# Side-chain swaps in a minibinder designed against a tRNA-specific adenosine deaminase

The target was the tRNA-specific adenosine deaminase of an Omnitrophica bacterium, or possibly one domain of it. The modelled site lay almost entirely on helices, drawn from near both ends of the chain, and offered a mixture of hydrophobic, polar and charged side chains.

Target sequence: MGLVKKEEYFMRKALGLAQRALDEEEVPVGCVIVYKEKVIAQAYNQVERLKDCTAHAEMIALTQAESFLQSKWLKNCSVYVTIEPCLMCAVAISLCRVKEVIFGASQPKVGGFGSLVDINTLKISPRIRIKSGILEDDCRFLIQNFFKERRRK

Starting binder, a helical design of 71 residues: GRSEEFRRRLEELARKARSEGPDNLREIKTAVFSAFDEAESPEEVQMALDFFRREFRDNPEVQRWLRRLGR

Predicted starting complex, target first:
């Protein structure tokens, strides 16, 4: 792995996916899911492309990971996402019994892992380990870039 | 091989970023993130970081950003 920390490597992959979303004029959110140190799911936000308000990066990635593992349970999986999952995605991640969520930038208005609410306090499923701030400035840059471009149009 | 193909892609991304004009930090960031998307291993992510450090070595703003990004 050289000088690159594993968690930063996975977040860099998520940043790349967020950039792809930005190039497609989607909210720039990227998500990778890791199992046994390998990426088993890679997705980005596709709400406009699919005409589906729930087609968030996390939702698409969860389905990919479930298909890869042939299981509705993602126990021992880590979810890396560039922006704090919203409440919808936080509940979905919790229902899949994901081990941990790592995110870059917080989402104050709707974030489900510490901003609007911490889903762990609702005791819907086993506790999910939360880590935030990984490459935060770069994750936030993409979101700010997206909204800045829309304001100029 | 794969390594040569990825290096050629990095060169293309850098050339595109340069073609956007002299104040191109935004385009350089886009190029780097696109390289991260296309990378297939931690080694290729590191290769991309090293490539962009050399390619834009005369741009202090890019160098400061890459130092933070590649910690």
């Amino acid at each position: 792995m050289g000088l690159v920390k594993k968690e930063e490597y996975f977040m860099r992959k998520a940043l790349g996916l967020a950039q792809r979303a930005l190039d497609e004029e989607e909210v720039p959110v990227g998500c990778v899911i890791v199992y046994k140190e390998k990426v088993i799911a890679q997705a980005y936000n596709q709400v406009e492309r699919l005409k589906d308000c729930t087609a968030h990066a996390e939702m698409i990635a969860l389905t990919q990971a479930e298909s890869f593992l042939q299981s509705k349970w993602l126990k021992n999986c880590s979810v890396y996402v560039t922006i704090e999952p919203c409440l919808m995605c936080a509940v979905a991640i919790s229902l899949c019994r994901v081990k941990e969520v790592i995110f870059g930038a917080s989402q104050p208005k709707v974030g489900g892992f510490g901003s609007l609410v911490d889903i762990n306090t609702l005791k819907i499923s086993p506790r999910i380990r939360i880590k935030s701030g990984i490459l935060e400035d770069d994750c936030r840059f993409l979101i700010q870039n997206f909204f800045k471009e829309r304001r100029r149009k | 091989g794969r390594s040569e193909e990825f290096r050629r892609r990095l060169e293309e991304l850098a050339r595109k970023a340069r073609s956007e004009g002299p104040d191109n930090l935004r385009e350089i960031k886009t190029a780097v993130f696109s390289a991260f998307d296309e990378a297939e291993s931690p080694e290729e992510v590191q290769m991309a970081l090293d490539f962009f450090r050399r390619e834009f070595r005369d741009n202090p703003e890019v160098q400061r950003w890459l130092r933070r990004l590649g910690r």

All structures were predicted, and every effect came from comparing computed interfaces rather than from measurement. Each mutant was made from, and judged against, the current lead, meaning the best design up to that point.

## 1. Asp37His+Trp65Tyr

The predicted effect of Asp37His+Trp65Tyr was negative. The swaps removed a negative charge from binder helix 2 and put a smaller aromatic ring on helix 4. Neither the starting design nor this mutant could be placed reliably on the target, so contacts could not explain the difference.

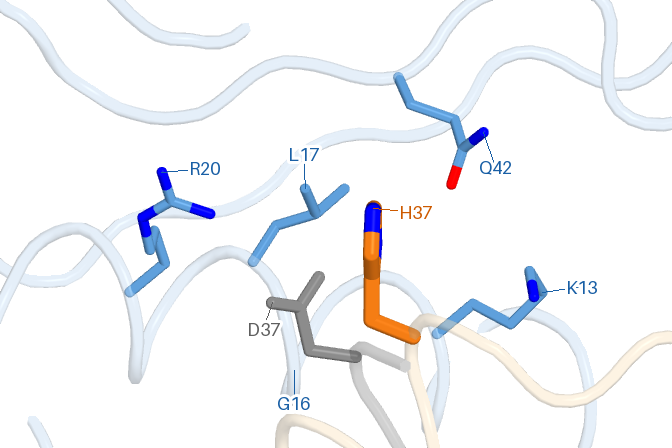
Asp37His with target Lys13, Gly16, Leu17, Arg20 and Gln42, showing the old side chain in gray, the new one in orange and target residues in blue. Throughout, dashed lines are the polar contacts of just the one model drawn; the description keeps to bonds found in a majority of the models.

## 2. Phe36Glu+Gly70Ile

Phe36Glu+Gly70Ile was less likely to bind than the starting design, by the model. An aromatic ring on helix 2 became a carboxylate, and a flexible glycine on helix 4 became bulky and branched. The binding geometry remained uncertain, and neither swap could be singled out.

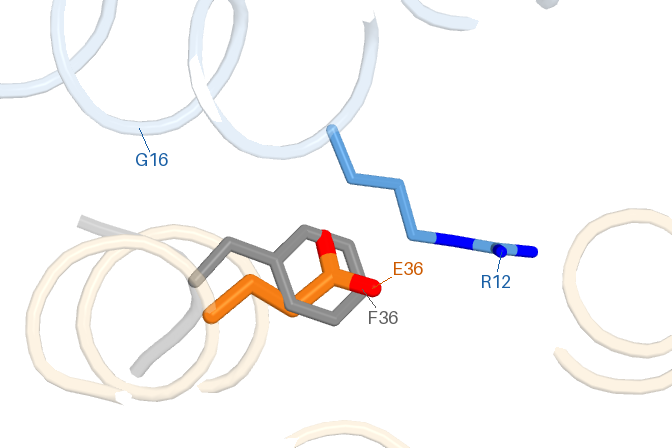
Phe36Glu with target Arg12 and Gly16.

## 3. Phe33Gln+Trp65Tyr

Phe33Gln+Trp65Tyr was predicted to be damaging. This mutant paired a polar amide in place of a ring on helix 2 with the smaller aromatic on helix 4. With no dependable pose to interpret, the cause stayed open, and the starting design remained the current lead.

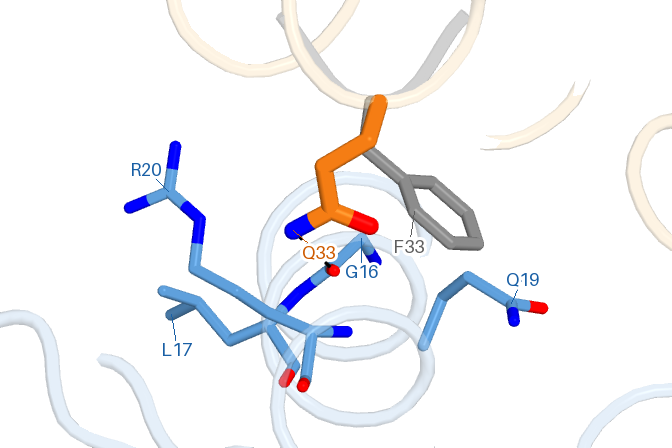
Phe33Gln with target Gly16, Leu17, Gln19 and Arg20, the old binder superimposed on the new pose.

## 4. Phe33Tyr+Val45Ile

Phe33Tyr+Val45Ile had a strongly positive predicted effect and became the current lead. The binder now took up a well-defined position. Its Tyr33, on helix 2, lay against target Leu15, Gln19, Asp138, Phe141 and Leu142 and formed a hydrogen bond with Asp138. Its Ile45, on helix 3, rested on target Tyr9.

Tyrosine plausibly suited this patch because its ring could cover hydrophobic side chains while its hydroxyl reached a carboxylate. Isoleucine, one carbon larger than valine, may have improved the reach to Tyr9. Since the swaps arrived together, the gain belonged to the pair, and both were carried forward.

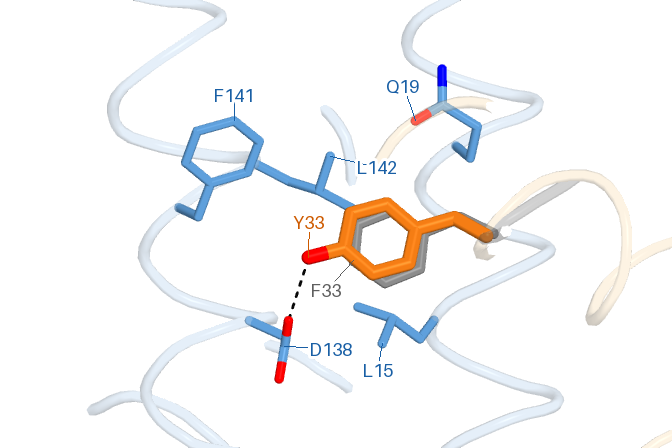
Phe33Tyr with target Leu15, Gln19, Asp138, Phe141 and Leu142.

## 5. Arg26Lys+Tyr33Phe

With Arg26Lys+Tyr33Phe, the binder was far less likely to bind, by the model. On helix 2, Arg26 had leaned on target Phe141, hydrogen-bonded to Asn145 and formed a salt bridge with Glu149; lysine kept only the salt bridge. Phe33 retained most of the tyrosine's packing but lost the contact with Phe141 and the hydrogen bond to Asp138. New packing between binder Trp65 and target Asp138 did not make up the deficit.

The result fitted a role for the tyrosine hydroxyl in positioning the binder, although the accompanying lysine prevented a clean attribution. Neither swap was kept.

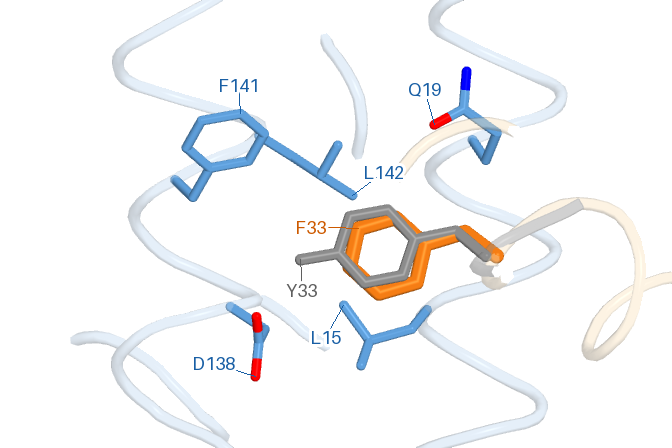
Tyr33Phe with target Leu15, Gln19, Asp138, Phe141 and Leu142.

## 6. Thr30Phe

Thr30Phe was predicted to be advantageous. Threonine, about one turn from Tyr33 on helix 2, had touched only target Gln19. Phenylalanine kept that contact and extended to Leu22, Phe141 and Leu142. Elsewhere, binder Phe36 gained packing against target Leu15, while binder Leu69 lost its contact with target Leu135.

The larger ring probably helped by burying hydrophobic surface that a small, polar threonine could not cover. This mutant became the current lead, carrying Phe30 alongside Tyr33 and Ile45.

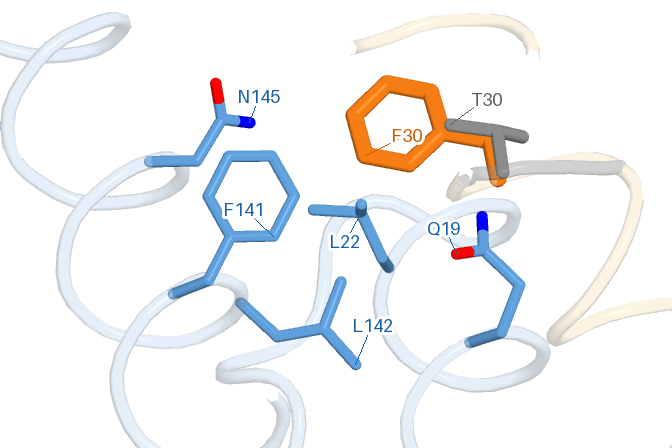
Thr30Phe with target Gln19, Leu22, Phe141, Leu142 and Asn145.

## 7. Arg26Lys+Lys29Leu

For Arg26Lys+Lys29Leu, the predicted effect was negative. Local contacts changed little: both helix 2 positions still lay against target Phe141, and Lys26 preserved the salt bridge to Glu149. However, binder Tyr33 lost its packing against Phe141, while binder Trp65 settled against target Asp137, Asp138 and Phe141. This suggested a less favorable arrangement around Phe141, which either swap might have caused. The current lead was retained.

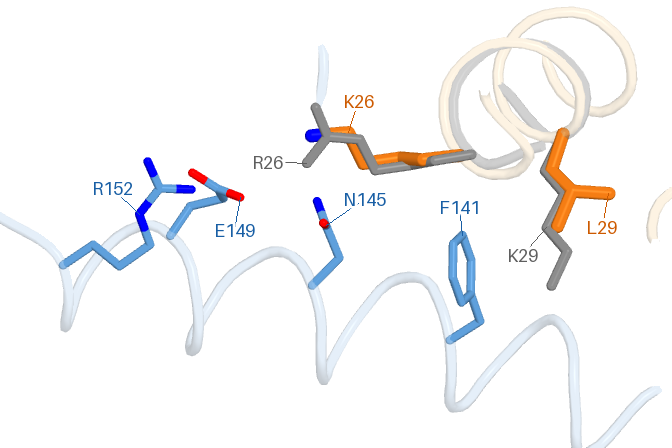
Arg26Lys+Lys29Leu with target Phe141, Asn145, Glu149 and Arg152.

## 8. Met47Arg

Met47Arg was predicted to be tolerated. Neither side chain at this helix 3 position made lasting contact with the target, which probably explained why the added charge mattered so little. Offering no gain, the swap was not adopted.

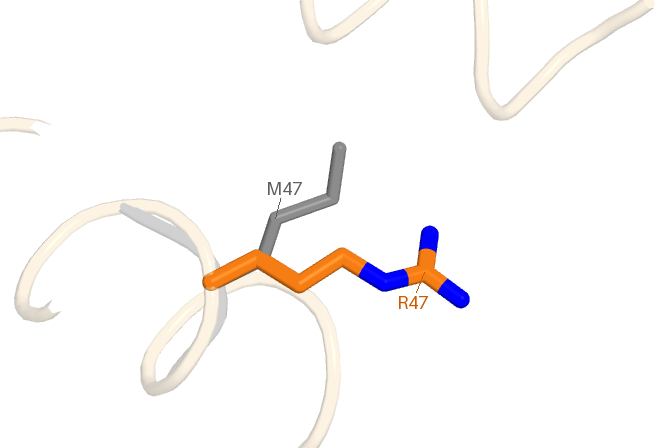
Met47Arg, with no target residue near enough to be drawn.

## 9. Arg26Ala

Arg26Ala left the binder about as likely to bind, by the model, and was not carried forward. Alanine only grazed target Phe141 and gave up the salt bridge with Glu149, but it also removed a positive charge that had sat close to target Arg152. Lost attraction and relieved repulsion may have roughly cancelled.

Arg26 thus appeared dispensable in the current lead. That pointed toward the partner swaps as the cause of the losses in mutants 5 and 7, although lysine at position 26 was never examined alone.

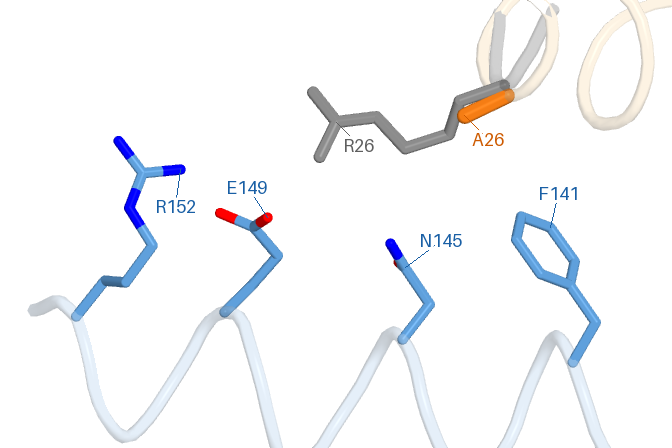
Arg26Ala with target Phe141, Asn145, Glu149 and Arg152.

## 10. Lys29Phe

Lys29Phe was predicted to be severely damaging and was discarded. Lys29 on helix 2 had rested against target Phe141, presumably through its hydrocarbon stem. With phenylalanine there, the binder no longer had a reliable pose, so no new contacts could be read.

A rigid ring may have crowded a region where binder Phe30 and Tyr33 already met Phe141. Together with the leucine-containing mutant 7, this suggested that the flexibility or charge of lysine mattered more here than added hydrophobicity.

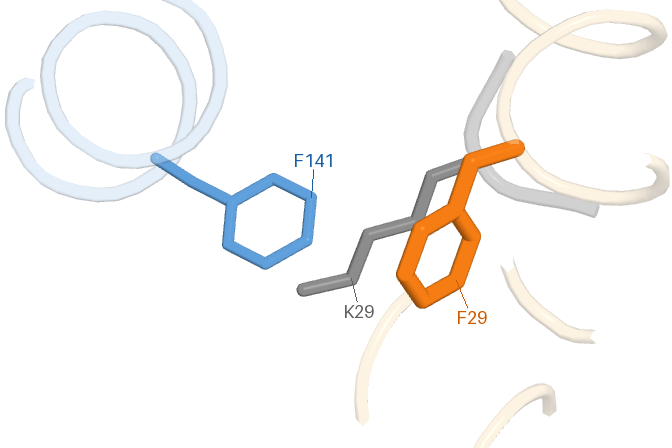
Lys29Phe with target Phe141.

## 11. Arg15Glu

The predicted effect of Arg15Glu was neutral, leaving the current lead in place. The swap reversed a charge on helix 1, but neither residue engaged the target consistently, as expected for a position outside the interface.

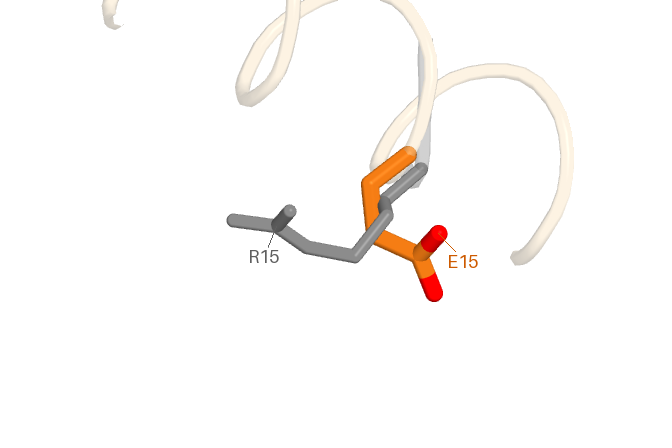
Arg15Glu, with no target residue within drawing range.

## 12. Ser19Arg+Arg71Gln

Ser19Arg+Arg71Gln made no appreciable difference to predicted binding. Binder position 19, on helix 1, had no stable target contact before or after. At the binder's C terminus, Arg71 had brushed target Arg12, and glutamine brushed Glu8 and Arg12. Such glancing contacts probably contributed little, and neither swap was retained.

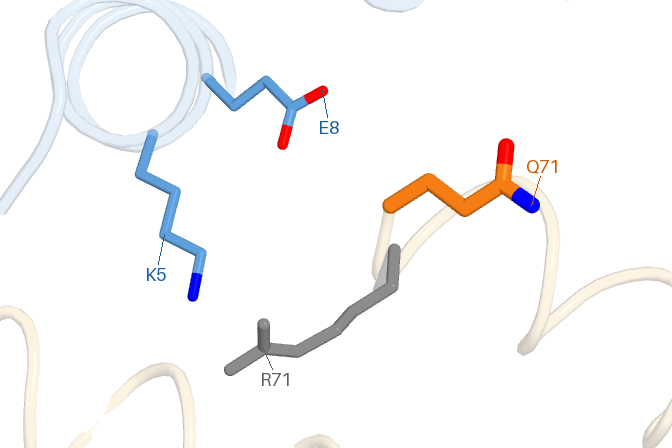
Arg71Gln with target Lys5 and Glu8.

## 13. Leu69His

Leu69His was predicted to be tolerated, without displacing the current lead. Leu69 on helix 4 had made a backbone hydrogen bond with target Arg12, whereas histidine hydrogen-bonded to both Arg12 and Asp138. The added polar pairing may only have repaid the cost of stripping water from the groups involved.

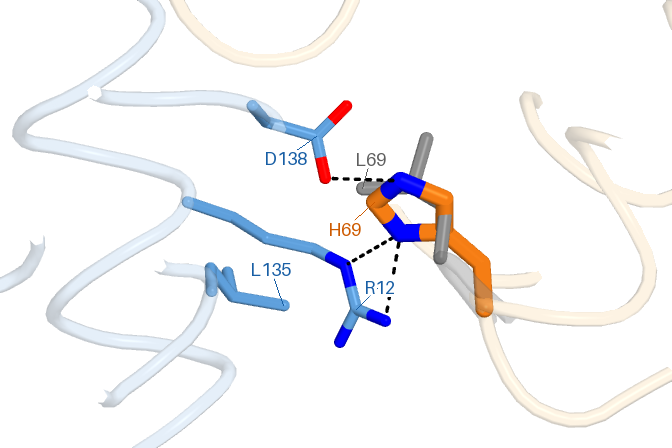
Leu69His with target Arg12, Leu135 and Asp138.

## 14. Ser3Ala

Ser3Ala had a neutral predicted effect and was set aside. It removed a hydroxyl near the start of helix 1, where neither serine nor alanine maintained contact with the target.

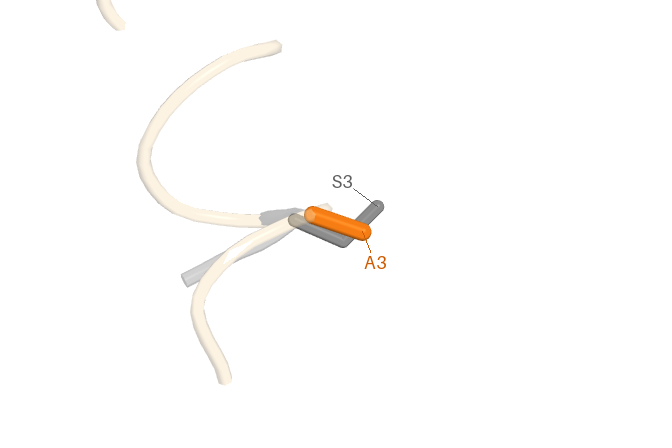
Ser3Ala, with no target residue close enough to appear.

## 15. Arg67Glu+Arg71Gln

By the model, Arg67Glu+Arg71Gln was about as likely to bind as the current lead, which stayed unchanged. Position 67 on helix 4 had no persistent target partner with either charge. Gln71 again lightly touched target Glu8 and Arg12, where arginine had grazed Arg12. The interface apparently did not depend on these two positive charges.

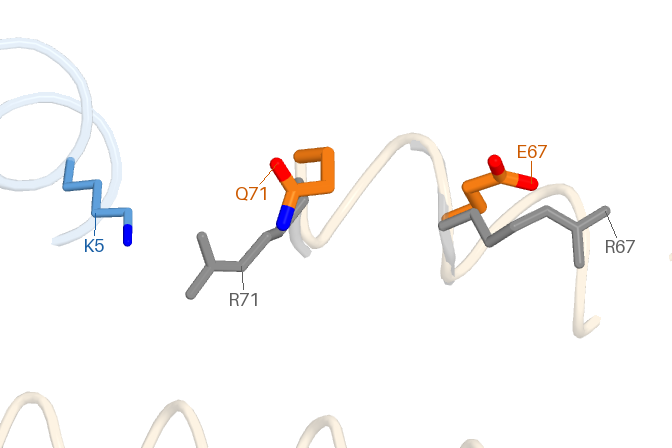
Arg67Glu+Arg71Gln with target Lys5.

## 16. Phe36Arg+Leu69Phe

The predicted effect of Phe36Arg+Leu69Phe was strongly negative. In the current lead, Phe36 on helix 2 lay against target Arg12 and Leu15 and shared a backbone hydrogen bond with Lys13, while binder Leu69 shared one with Arg12. The mutant could not be positioned with confidence and was dropped.

Arginine at position 36 would have replaced hydrophobic packing with a positive charge beside target Arg12 and Lys13, a plausible source of repulsion. Glutamate there had also featured in a losing mutant, hinting that the ring itself mattered. Still, the tolerance of histidine at position 69 did not rule out harm from phenylalanine.

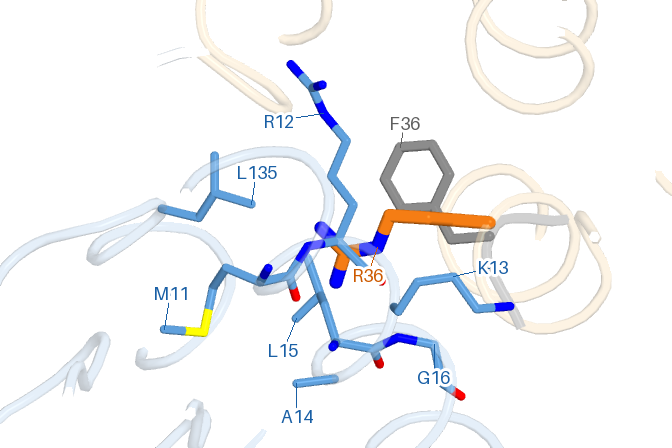
Phe36Arg with target residues including Arg12, Lys13, Leu15 and Leu135, the mutant superimposed on the earlier design's pose.

## 17. Glu38Ala+Leu69His

Glu38Ala+Leu69His was predicted to be tolerated but was not adopted. Glu38 on helix 2 had lacked a stable target contact, and alanine only skimmed target Lys13. His69 kept the backbone hydrogen bond with target Arg12 and added hydrogen bonds to Arg12 and Asp138. As in mutant 13, the extra polar contacts brought no evident benefit.

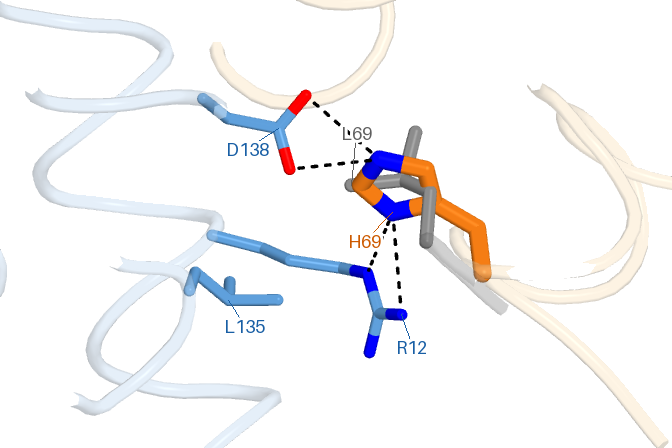
Leu69His with target Arg12, Leu135 and Asp138.

## The best design and what the target favored

The best design was mutant 6, which differed from the start by Thr30Phe+Phe33Tyr+Val45Ile. It had a confidently predicted interface and was far more likely to bind than the starting design, by the model.

Final sequence: GRSEEFRRRLEELARKARSEGPDNLREIKFAVYSAFDEAESPEEIQMALDFFRREFRDNPEVQRWLRRLGR

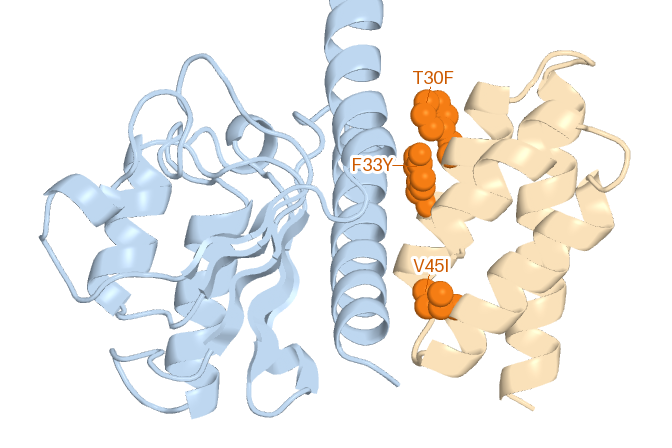
The final complex, with the target in pale blue, the binder in pale orange and side chains that differ from the start as orange spheres.

Binder helix 2 carried the core of the interface. The predictions favored a large hydrophobic ring at position 30, covering target Leu22, Phe141 and Leu142, and a tyrosine at 33 that combined packing with a hydrogen bond to Asp138. They also favored keeping a flexible lysine at 29 against Phe141 and a phenylalanine at 36 against Arg12 and Leu15, with isoleucine at 45 on helix 3 meeting Tyr9. The evidence for positions 29 and 30 included single swaps, whereas that for 33, 36 and 45 came only from pairs.

Other modelled contacts surrounded this core. Binder Asp37 and Arg68 formed salt bridges with target Arg20 and Asp137, respectively, binder Trp65 hydrogen-bonded to Asp138, and binder Pro42 lay against Tyr9. Backbone hydrogen bonds linked the binder to target Arg12 and Lys13. The separate worth of these contacts was not established.

The predictions argued against phenylalanine at 29 and, less directly, against leucine there, removal of the hydroxyl at 33 and a charged residue at 36. They were indifferent to alanine at 26, histidine at 69 and charge changes away from the interface. Overall, they favored covering the target's hydrophobic patch with well-placed aromatic rings while preserving the tyrosine's pairing with Asp138.